# Mutations in a nanobody directed at a molybdopterin synthase sulfur carrier subunit

The target is the sulfur carrier subunit of molybdopterin synthase from Marinobacter, a small protein that donates sulfur during molybdenum cofactor biosynthesis.

Target sequence: MNHSITVRLFAQLRELSGIETLDYDVPAEGLALSDILVDLRTRPSLAVSLEGVRLMTAVNQTMVREGHHVVPGDELALFPPVTGG

The site runs from a helical turn at Glu15 and Leu16, through a loop at Gly18 to Glu20, into a strand from Thr21 to Asp25. It also takes in the loop containing Arg43, Pro44 and Ser45, and the nearby helical residue Val48. The binder is a nanobody (VHH) that meets this surface with its three complementarity-determining regions (CDRs) and part of its framework.

Starting nanobody sequence: EVQLLESGGGEVQPGGSLRLSCAASGFTFTNYRDSWYRQAPGKQREWVSVILSSGRTYYAESVKGRFTISRDNAKNTLYLQMSSLRAEDTAVYYCVRWPAGKRIRVSDPFEYWGQGTLVTVKP

Structure prediction before any mutation:
């Protein structure tokens, strides 16, 4: 059985990647958000919108820091920073 | 089987121009992103440009105004027109294609790379 979280991409992240939602596998005990972000930044489909960009992150609709522990069933939302545009 | 094959790399003087091509074959998805990446010796891979299925294009700041991405759908070929080349543009250039979609499973392979073509801008 796969344990996973739902990652939702918004704004320019969604537009450039062409992806709205990612199903991301995590261990049954969960994973630190920072480890997930490191992995996602290595993927070409996501790196186009993540290169050099500080992300805004929310888990289950609550803004969190990168040390947050994410568990199976969580929903992770990724936003680019607001830059005036 | 899917394939991306780059060509058009070579040596060029500063200020010169090159056109890279990437021939795509075997893909079954119709909504996708095509992108160019580059990797200079000893450096991390760097995004250059992306073209959406709609034809809309975006560029890394370091290449804006000098590089143009385009696609010929009849030939299923992606292009990168490079002009005003500088020494810092020396790199192996890769084309990459991935499907666009409402929901993608990260554990499945979905991003496809070419083998790369070398561009050298002489000092």
């Amino acid at each position: 059985m796969n344990h996973s979280i739902t990652v939702r991409l918004f704004a320019q992240l969604r537009e450039l990647s062409g992806i709205e939602t990612l199903d991301y596998d995590v261990p049954a005990e969960g994973l630190a958000l920072s480890d997930i972000l490191v992995d996602l930044r290595t993927r070409p489909s996501l790196a186009v919108s993540l290169e050099g960009v500080r992300l805004m992150t929310a888990v289950n609709q609550t803004m969190v820091r990168e040390g947050h522990h994410v568990v199976p069933g969580d929903e992770l939302a990724l936003f680019p920073p607001v830059t005036g545009g | 089987e899917v394939q991306l094959l780059e060509s058009g790399g070579g040596e060029v003087q500063p200020g010169g121009s090159l056109r890279l091509s990437c021939a795509a074959s075997g893909f079954t998805f119709t909504n996708y992103r095509d992108s160019w990446y580059r990797q200079a010796p000893g450096k991390q891979r760097e995004w250059v440009s992306v073209i959406l299925s709609s034809g809309r294009t975006y560029y890394a700041e370091s290449v804006k105004g000098r590089f143009t991405i385009s696609r010929d759908n009849a030939k299923n070929t992606l292009y990168l027109q490079m002009s005003s080349l500088r020494a810092e543009d020396t790199a192996v250039y890769y084309c990459v294609r991935w499907p666009a979609g409402k929901r993608i499973r990260v554990s499945d392979p979905f991003e496809y790379w070419g083998q790369g073509t070398l561009v050298t801008v002489k000092p």

Residues are numbered sequentially along each chain, without an antibody numbering scheme. All structures here are computed models, and all binding outcomes are predictions rather than measurements. Each candidate is made from, and compared with, the reference, meaning the best design up to that point.

## CDR3 along the target strand and the Arg43 loop

The first candidate carries R103Q. In the starting design, CDR3 residue Arg103 lies against target Thr21 and Asp23 and forms a salt bridge with the aspartate. Predicted affinity is far lower, and the starting design remains the reference. The mutant cannot be placed reliably on the target, so its contacts are unknown. Glutamine is polar but neutral, which suggests that a positive charge matters opposite this acidic part of the strand.

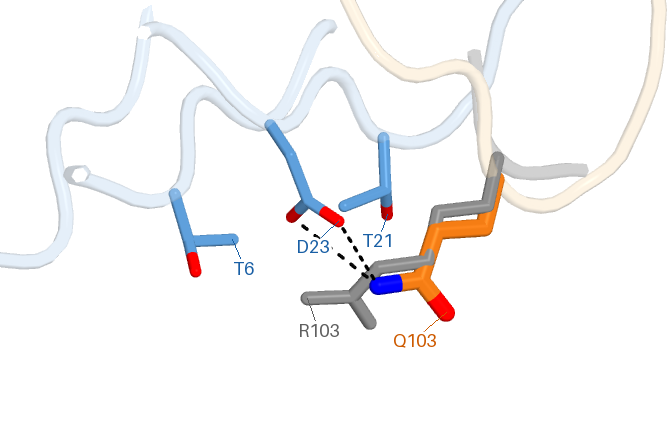
R103Q is shown with the old side chain in gray, the new one in orange, and target Thr6, Thr21 and Asp23 in blue. Throughout, dashed lines are the polar contacts of just the one model drawn; some don't hold up in repeat predictions, and the text doesn't count them.

The mutation I104L alters the next binder residue, whose side chain touches target Ile19 and Leu22 while its backbone hydrogen-bonds to the backbone of Thr21 and Asp23. The calculation strongly disfavors the change. No dependable complex emerges, so any explanation is an inference. Leucine matches isoleucine in size and hydrophobicity, but isoleucine branches at the beta carbon, a shape that suits an extended backbone and may fit this surface more closely.

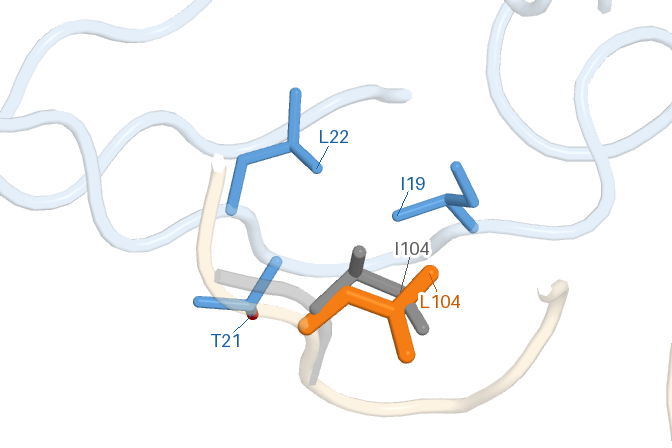
The I104L site is shown with target Ile19, Thr21 and Leu22.

Near the start of CDR3, W98M replaces a tryptophan that hydrogen-bonds to the backbone of target Ser17 and rests against Pro44, Ser45 and Val48. The mutation is predicted to impair binding severely. The model yields no trustworthy binding arrangement. A flexible methionine has neither the broad ring nor the NH donor of tryptophan, and probably cannot bridge these separate segments of the target.

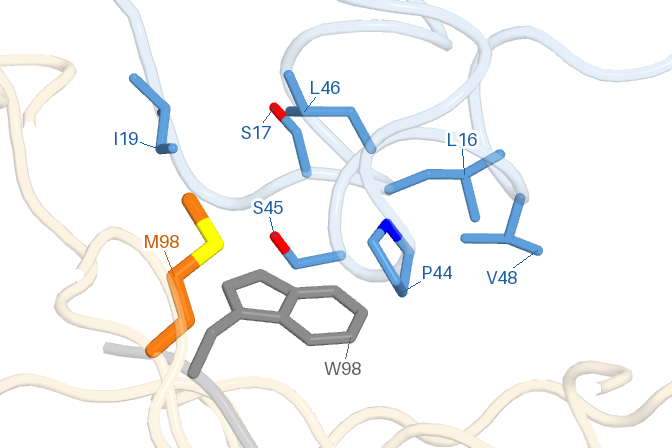
W98M appears among target residues including Ser17, Pro44, Ser45 and Val48.

With V106W, the change falls on a binder valine that contacts target Leu22, Tyr24 and Arg43 and pairs its backbone with that of Asp23. Predicted affinity is higher, and this candidate becomes the reference. Trp106 keeps the valine's contacts and reaches target Asp39, Leu40 and Leu46, with a side-chain hydrogen bond to Asp39 and a hydrogen bond from its backbone to Arg43. The indole appears to fill a largely hydrophobic recess that valine only partly occupies, while finding a polar partner for its NH.

Elsewhere, the backbone of binder Asp108 gains a hydrogen bond to target Arg43, and binder Phe110 meets target Ile19. Binder Arg33 and Arg103 lose their packing against target Ser17 and Asp23, respectively.

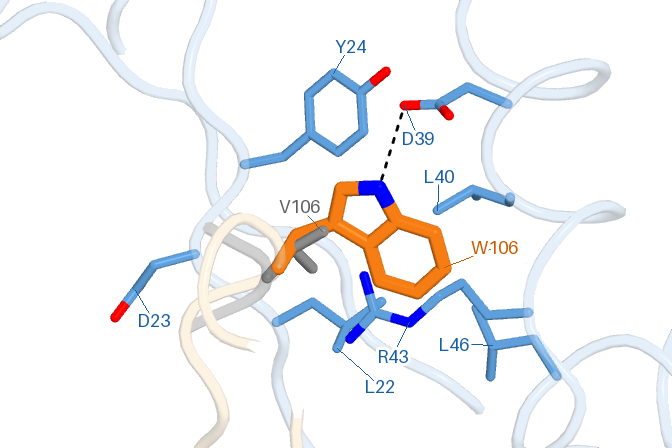
V106W is shown with target Leu22, Asp23, Tyr24, Asp39, Leu40, Arg43 and Leu46.

On this background, E111R reverses a charge late in CDR3. Glu111 lies against target Arg43, Pro44 and Ser45, forming a salt bridge with Arg43 and hydrogen bonds to the side chain and backbone of Ser45. The reversal is computed to be highly unfavorable. The position of the mutant on the target is uncertain, but arginine would put a positive charge beside Arg43 and could not accept hydrogen bonds as the carboxylate does.

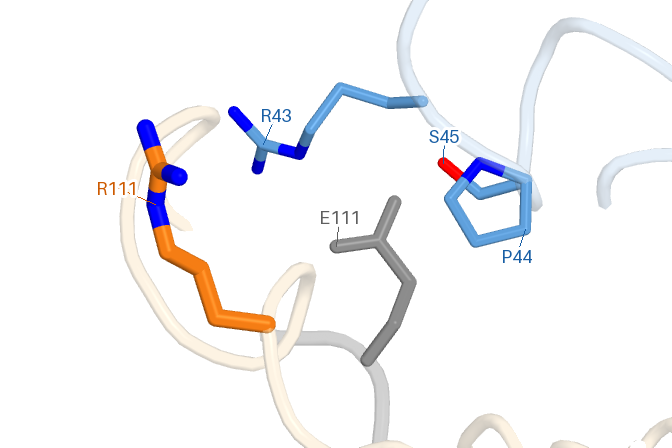
The E111R variant is laid onto the earlier design's pose, beside target Arg43, Pro44 and Ser45.

The next candidate, W106D, exchanges the binder tryptophan that sits among target Leu22, Tyr24, Leu40, Arg43 and Leu46 and hydrogen-bonds to Asp39. Predicted affinity is much lower, so Trp106 stays. No reliable complex is obtained. A short, charged aspartate would presumably leave the recess unfilled, be costly to remove from water and risk repulsion from target Asp39.

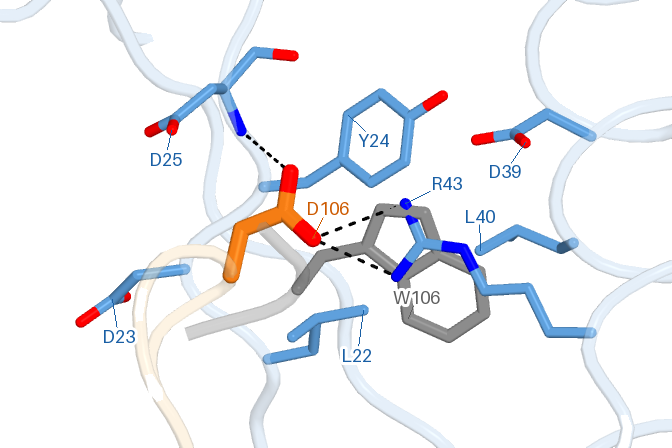
W106D is seen with nearby target residues, including Leu22, Tyr24, Asp39, Leu40 and Arg43.

## The Glu15 helix and the CDR3 contact surface

In CDR1, R33Q replaces an arginine that hydrogen-bonds to the backbone of target Glu15 and Leu16 and also leans on Leu16. Predicted affinity is essentially unchanged, and the mutation is not carried forward. Gln33 makes the same hydrogen bonds and lies against target Ser17 and Gly18, while binder Val50 and Trp98 lose contact with target Val48. The position seems to need a well-placed hydrogen-bond donor more than a charge.

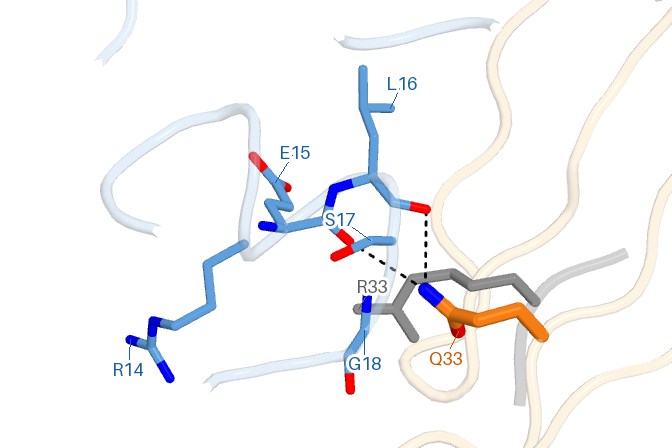
R33Q is shown beside the target segment from Arg14 to Gly18.

In CDR2, Y58F removes the hydroxyl from a tyrosine that hydrogen-bonds to target Glu15 and touches Leu16. The calculation neither favors nor disfavors it, and the reference keeps Tyr58. Phe58 retains the Leu16 contact without the hydrogen bond, and binder Arg33 no longer packs against Leu16. The hydroxyl apparently adds little, perhaps because water can satisfy Glu15 equally well.

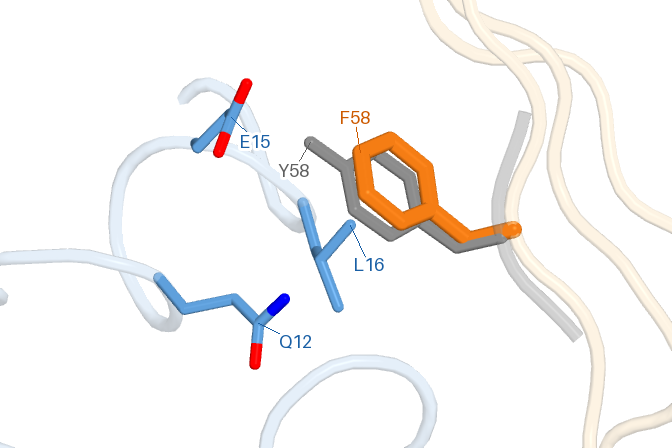
Y58F appears with target Gln12, Glu15 and Leu16.

The mutation W106E returns to the CDR3 tryptophan, whose contacts span target Leu22 and Tyr24 on the strand as well as Asp39, Leu40, Arg43 and Leu46. It is predicted to impair binding greatly. The model does not settle on a credible complex. The extra methylene of glutamate offers no rescue relative to aspartate, consistent with a recess that prefers nonpolar bulk to a carboxylate despite the nearby Arg43.

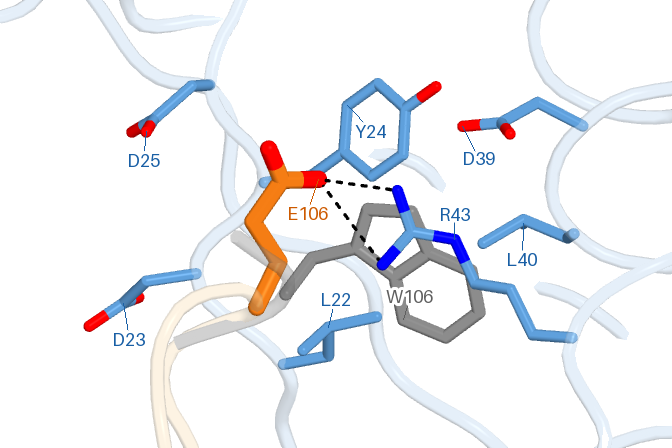
W106E is drawn with target residues including Leu22, Tyr24, Asp39, Leu40 and Arg43.

The CDR1 mutation T30S trims a methyl group from a threonine that has no persistent contact with the target. The change is computed to be neutral and is not retained. Ser30 also stays clear of the target, which probably accounts for the lack of effect.

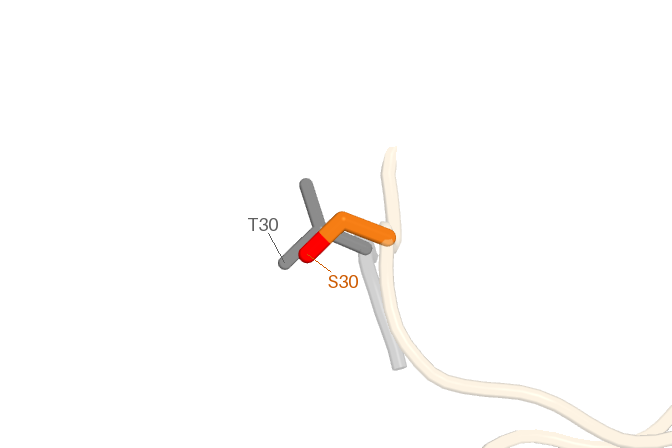
T30S is shown with no target residue close enough to be drawn.

In CDR3, F110D replaces a phenylalanine that rests against target Ile19, Arg43 and Ser45. This candidate is strongly disfavored by the calculation. Its contacts cannot be assigned with confidence. Although aspartate could in principle pair with Arg43, the loss of a ring covering Ile19 and the cost of burying a charge plausibly outweigh any such attraction.

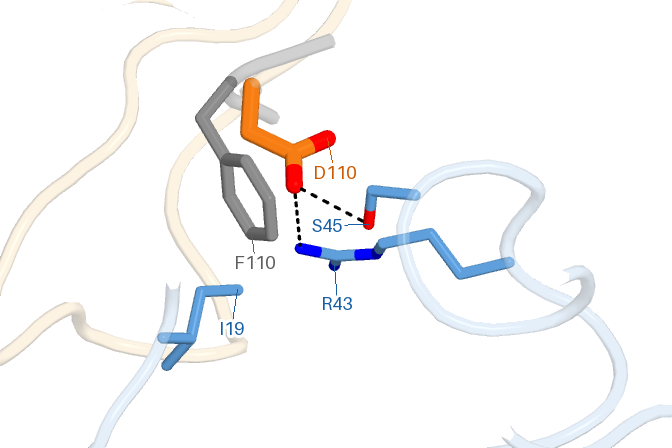
The F110D site is shown with target Ile19, Arg43 and Ser45.

The candidate R33H revisits the CDR1 arginine that hydrogen-bonds to the backbone of target Glu15 and Leu16. Its predicted affinity is far below that of the reference. His33 keeps the bond to Glu15 and touches Gly18, but loses its bond to Leu16 and its packing there. Binder Leu52, Trp98 and Ala100 lose contact with target Glu15, Val48 and Gly18, respectively. Binder Lys102 gains a backbone hydrogen bond with target Glu20, while binder Arg103 comes close to the like-charged target Arg8.

Because glutamine is tolerated here, loss of charge is an unlikely cause. The more rigid histidine may be unable to reach the same backbone groups, shifting the surrounding interface.

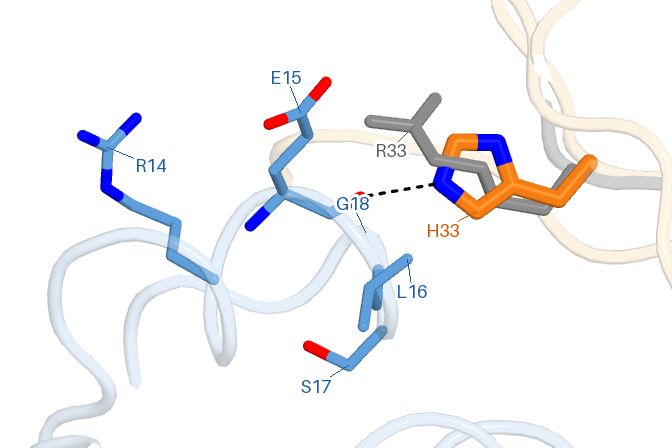
R33H is shown alongside target Arg14, Glu15, Leu16, Ser17 and Gly18.

## Around Glu15, Glu20 and Ser45

The mutation A100Y enlarges a CDR3 alanine that touches target Gly18. It is predicted to leave binding about the same, and Ala100 stays. Tyr100 keeps the Gly18 contact and adds packing and a hydrogen bond with target Glu20, while binder Arg33 and Phe110 lose packing against target Leu16 and Arg43, respectively. The gains and losses may cancel, or the new contacts may be too exposed to contribute much.

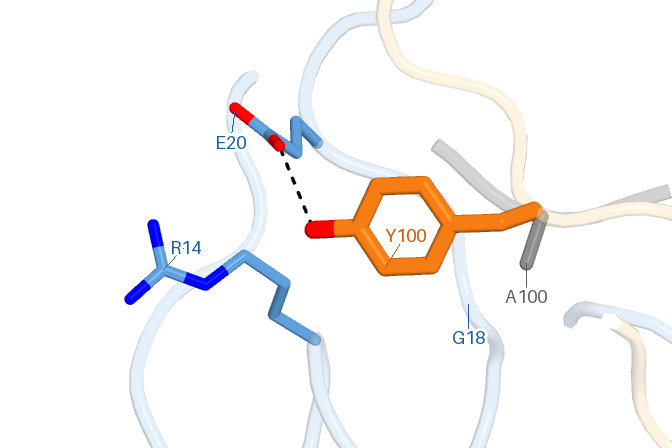
A100Y appears with target Arg14, Gly18 and Glu20.

In CDR2, R56Y replaces an arginine that forms a salt bridge with target Glu15. Predicted affinity is comparable to that of the reference, which is kept. Tyr56 makes no lasting contact with the target, so the salt bridge appears dispensable. Together with Y58F, this suggests that individual polar contacts to the Glu15 side chain carry little weight.

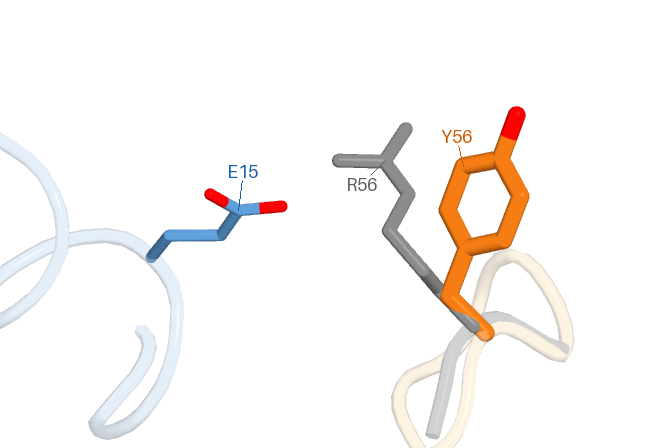
R56Y is shown with target Glu15.

With E111L, a nonpolar side chain takes the place of the CDR3 glutamate that pairs with target Arg43, touches Pro44 and hydrogen-bonds to Ser45. The substitution is computed to be very unfavorable. Leu111 still lies against Arg43 and Pro44, but the salt bridge and all contact with Ser45 disappear. Binder Arg33, Val50 and Val96 also lose packing against target Leu16, Val48 and Pro44, respectively. Since neither leucine nor arginine substitutes for glutamate, the carboxylate itself is probably what this target loop requires.

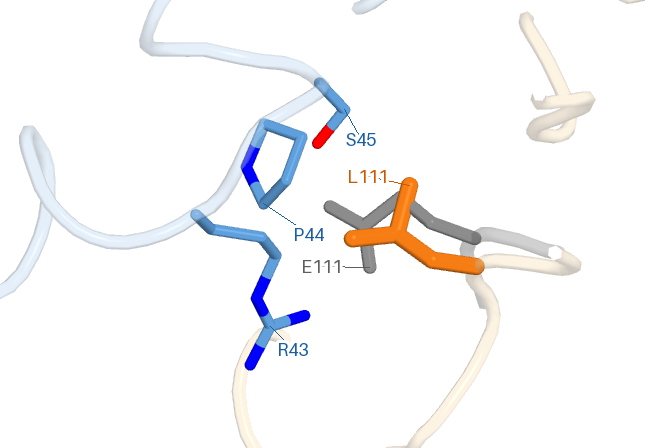
E111L is seen beside target Arg43, Pro44 and Ser45.

## CDR3 near Ile19 and Pro44

The mutation P99K changes a CDR3 proline that has no stable contact with the target. It is predicted to improve binding, and the candidate, which also carries Trp106, becomes the reference. Lys99 only grazes target Ile19. Binder Arg103 regains its packing against target Asp23, whereas binder Arg33 loses packing against Leu16, and target Arg43 loses its hydrogen bond to the binder's Asp108 backbone and its contact with Phe110.

These contacts do not explain the gain. Removing the proline may relax the CDR3 backbone, or the added positive charge may complement an acidic target surface, but this candidate cannot separate the possibilities.

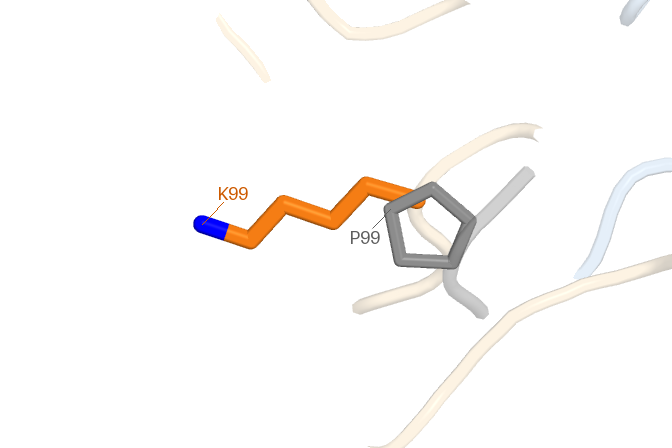
P99K is shown without target residues, as none is near enough to be drawn.

On the updated reference, I104Y replaces the binder isoleucine that contacts target Ile19 and Leu22 and pairs with the backbone of Thr21 and Asp23. Predicted affinity is lower, and Ile104 is kept. Tyr104 preserves the backbone pairing and the Ile19 contact but loses Leu22. Binder Arg103 loses packing against target Asp23, and framework Trp47 gains a contact with target Gly52. As with leucine, the result points to a preference for the compact, beta-branched shape of isoleucine.

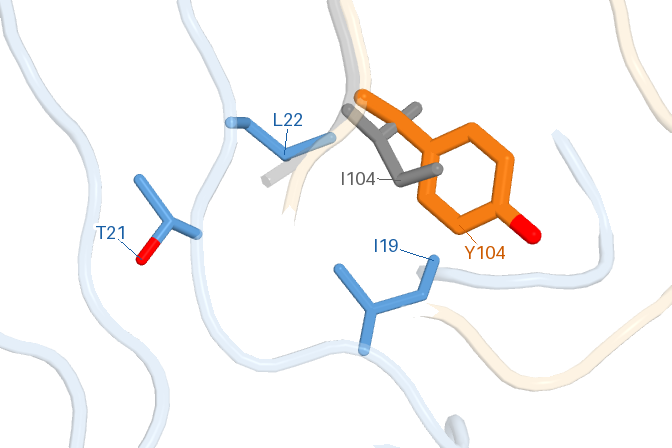
I104Y is drawn with target Ile19, Thr21 and Leu22.

The candidate W98F puts a smaller aromatic ring in place of binder Trp98, which in this reference touches target Ser17, Pro44 and Ser45 and hydrogen-bonds to the Ser17 backbone. The calculation disfavors it, and the reference stands. Phe98 stays against Pro44 and Ser45 but loses Ser17, and binder Val96 loses Pro44. Binder Arg33 trades its hydrogen bond to the target Glu15 backbone for one to Ser17 and gains packing against Leu16 and Ser17. The penalty is milder than for methionine on the starting design, suggesting that an aromatic ring does part of the job and that the larger indole, with its NH, does the rest.

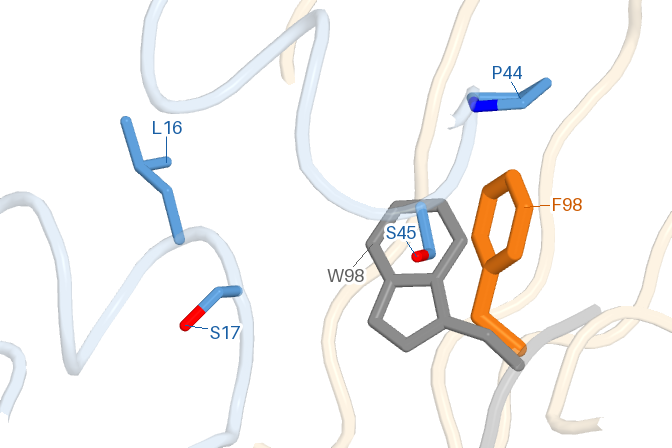
W98F appears with target Leu16, Ser17, Pro44 and Ser45.

## The interface as a whole

The best design overall is V106W/P99K. Its predicted affinity is far higher than that of the starting nanobody, and its interface is modeled with confidence.

Final nanobody sequence: EVQLLESGGGEVQPGGSLRLSCAASGFTFTNYRDSWYRQAPGKQREWVSVILSSGRTYYAESVKGRFTISRDNAKNTLYLQMSSLRAEDTAVYYCVRWKAGKRIRWSDPFEYWGQGTLVTVKP

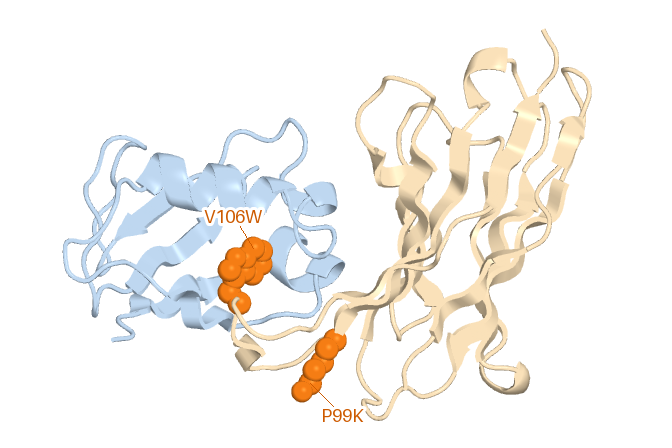
The whole final complex is shown with the target in pale blue, the binder in pale orange and the side chains changed by V106W/P99K as orange spheres.

The predictions favor a binder whose CDR3 pairs backbone to backbone with the target from Gly18 to Asp23 and also grips the Arg43 loop. Along the strand, they favor a positive Arg103 opposite target Asp23, a beta-branched Ile104 over target Ile19 and Leu22, and a large Trp106 that fills the adjoining recess and hydrogen-bonds to target Asp39. At the loop, they favor binder Trp98 linking target Ser17 to Pro44 and Ser45, an aromatic Phe110 against target Ile19 and Ser45, and the Glu111 carboxylate facing target Arg43 and Ser45. Lysine is preferred to proline at binder position 99, for reasons that remain unclear.

Outside CDR3, the predictions favor a flexible hydrogen-bond donor, arginine or glutamine, at binder position 33 to engage the target backbone at Glu15 and Leu16. They are indifferent to the single mutations tried at binder positions 30, 56 and 58, as they are to tyrosine at CDR3 position 100. The binder changes they argue against are acidic residues at 106 or 110, loss of the charge at 103 or of the carboxylate at 111, histidine at 33, smaller side chains at 98, and reshaping of Ile104, even to leucine.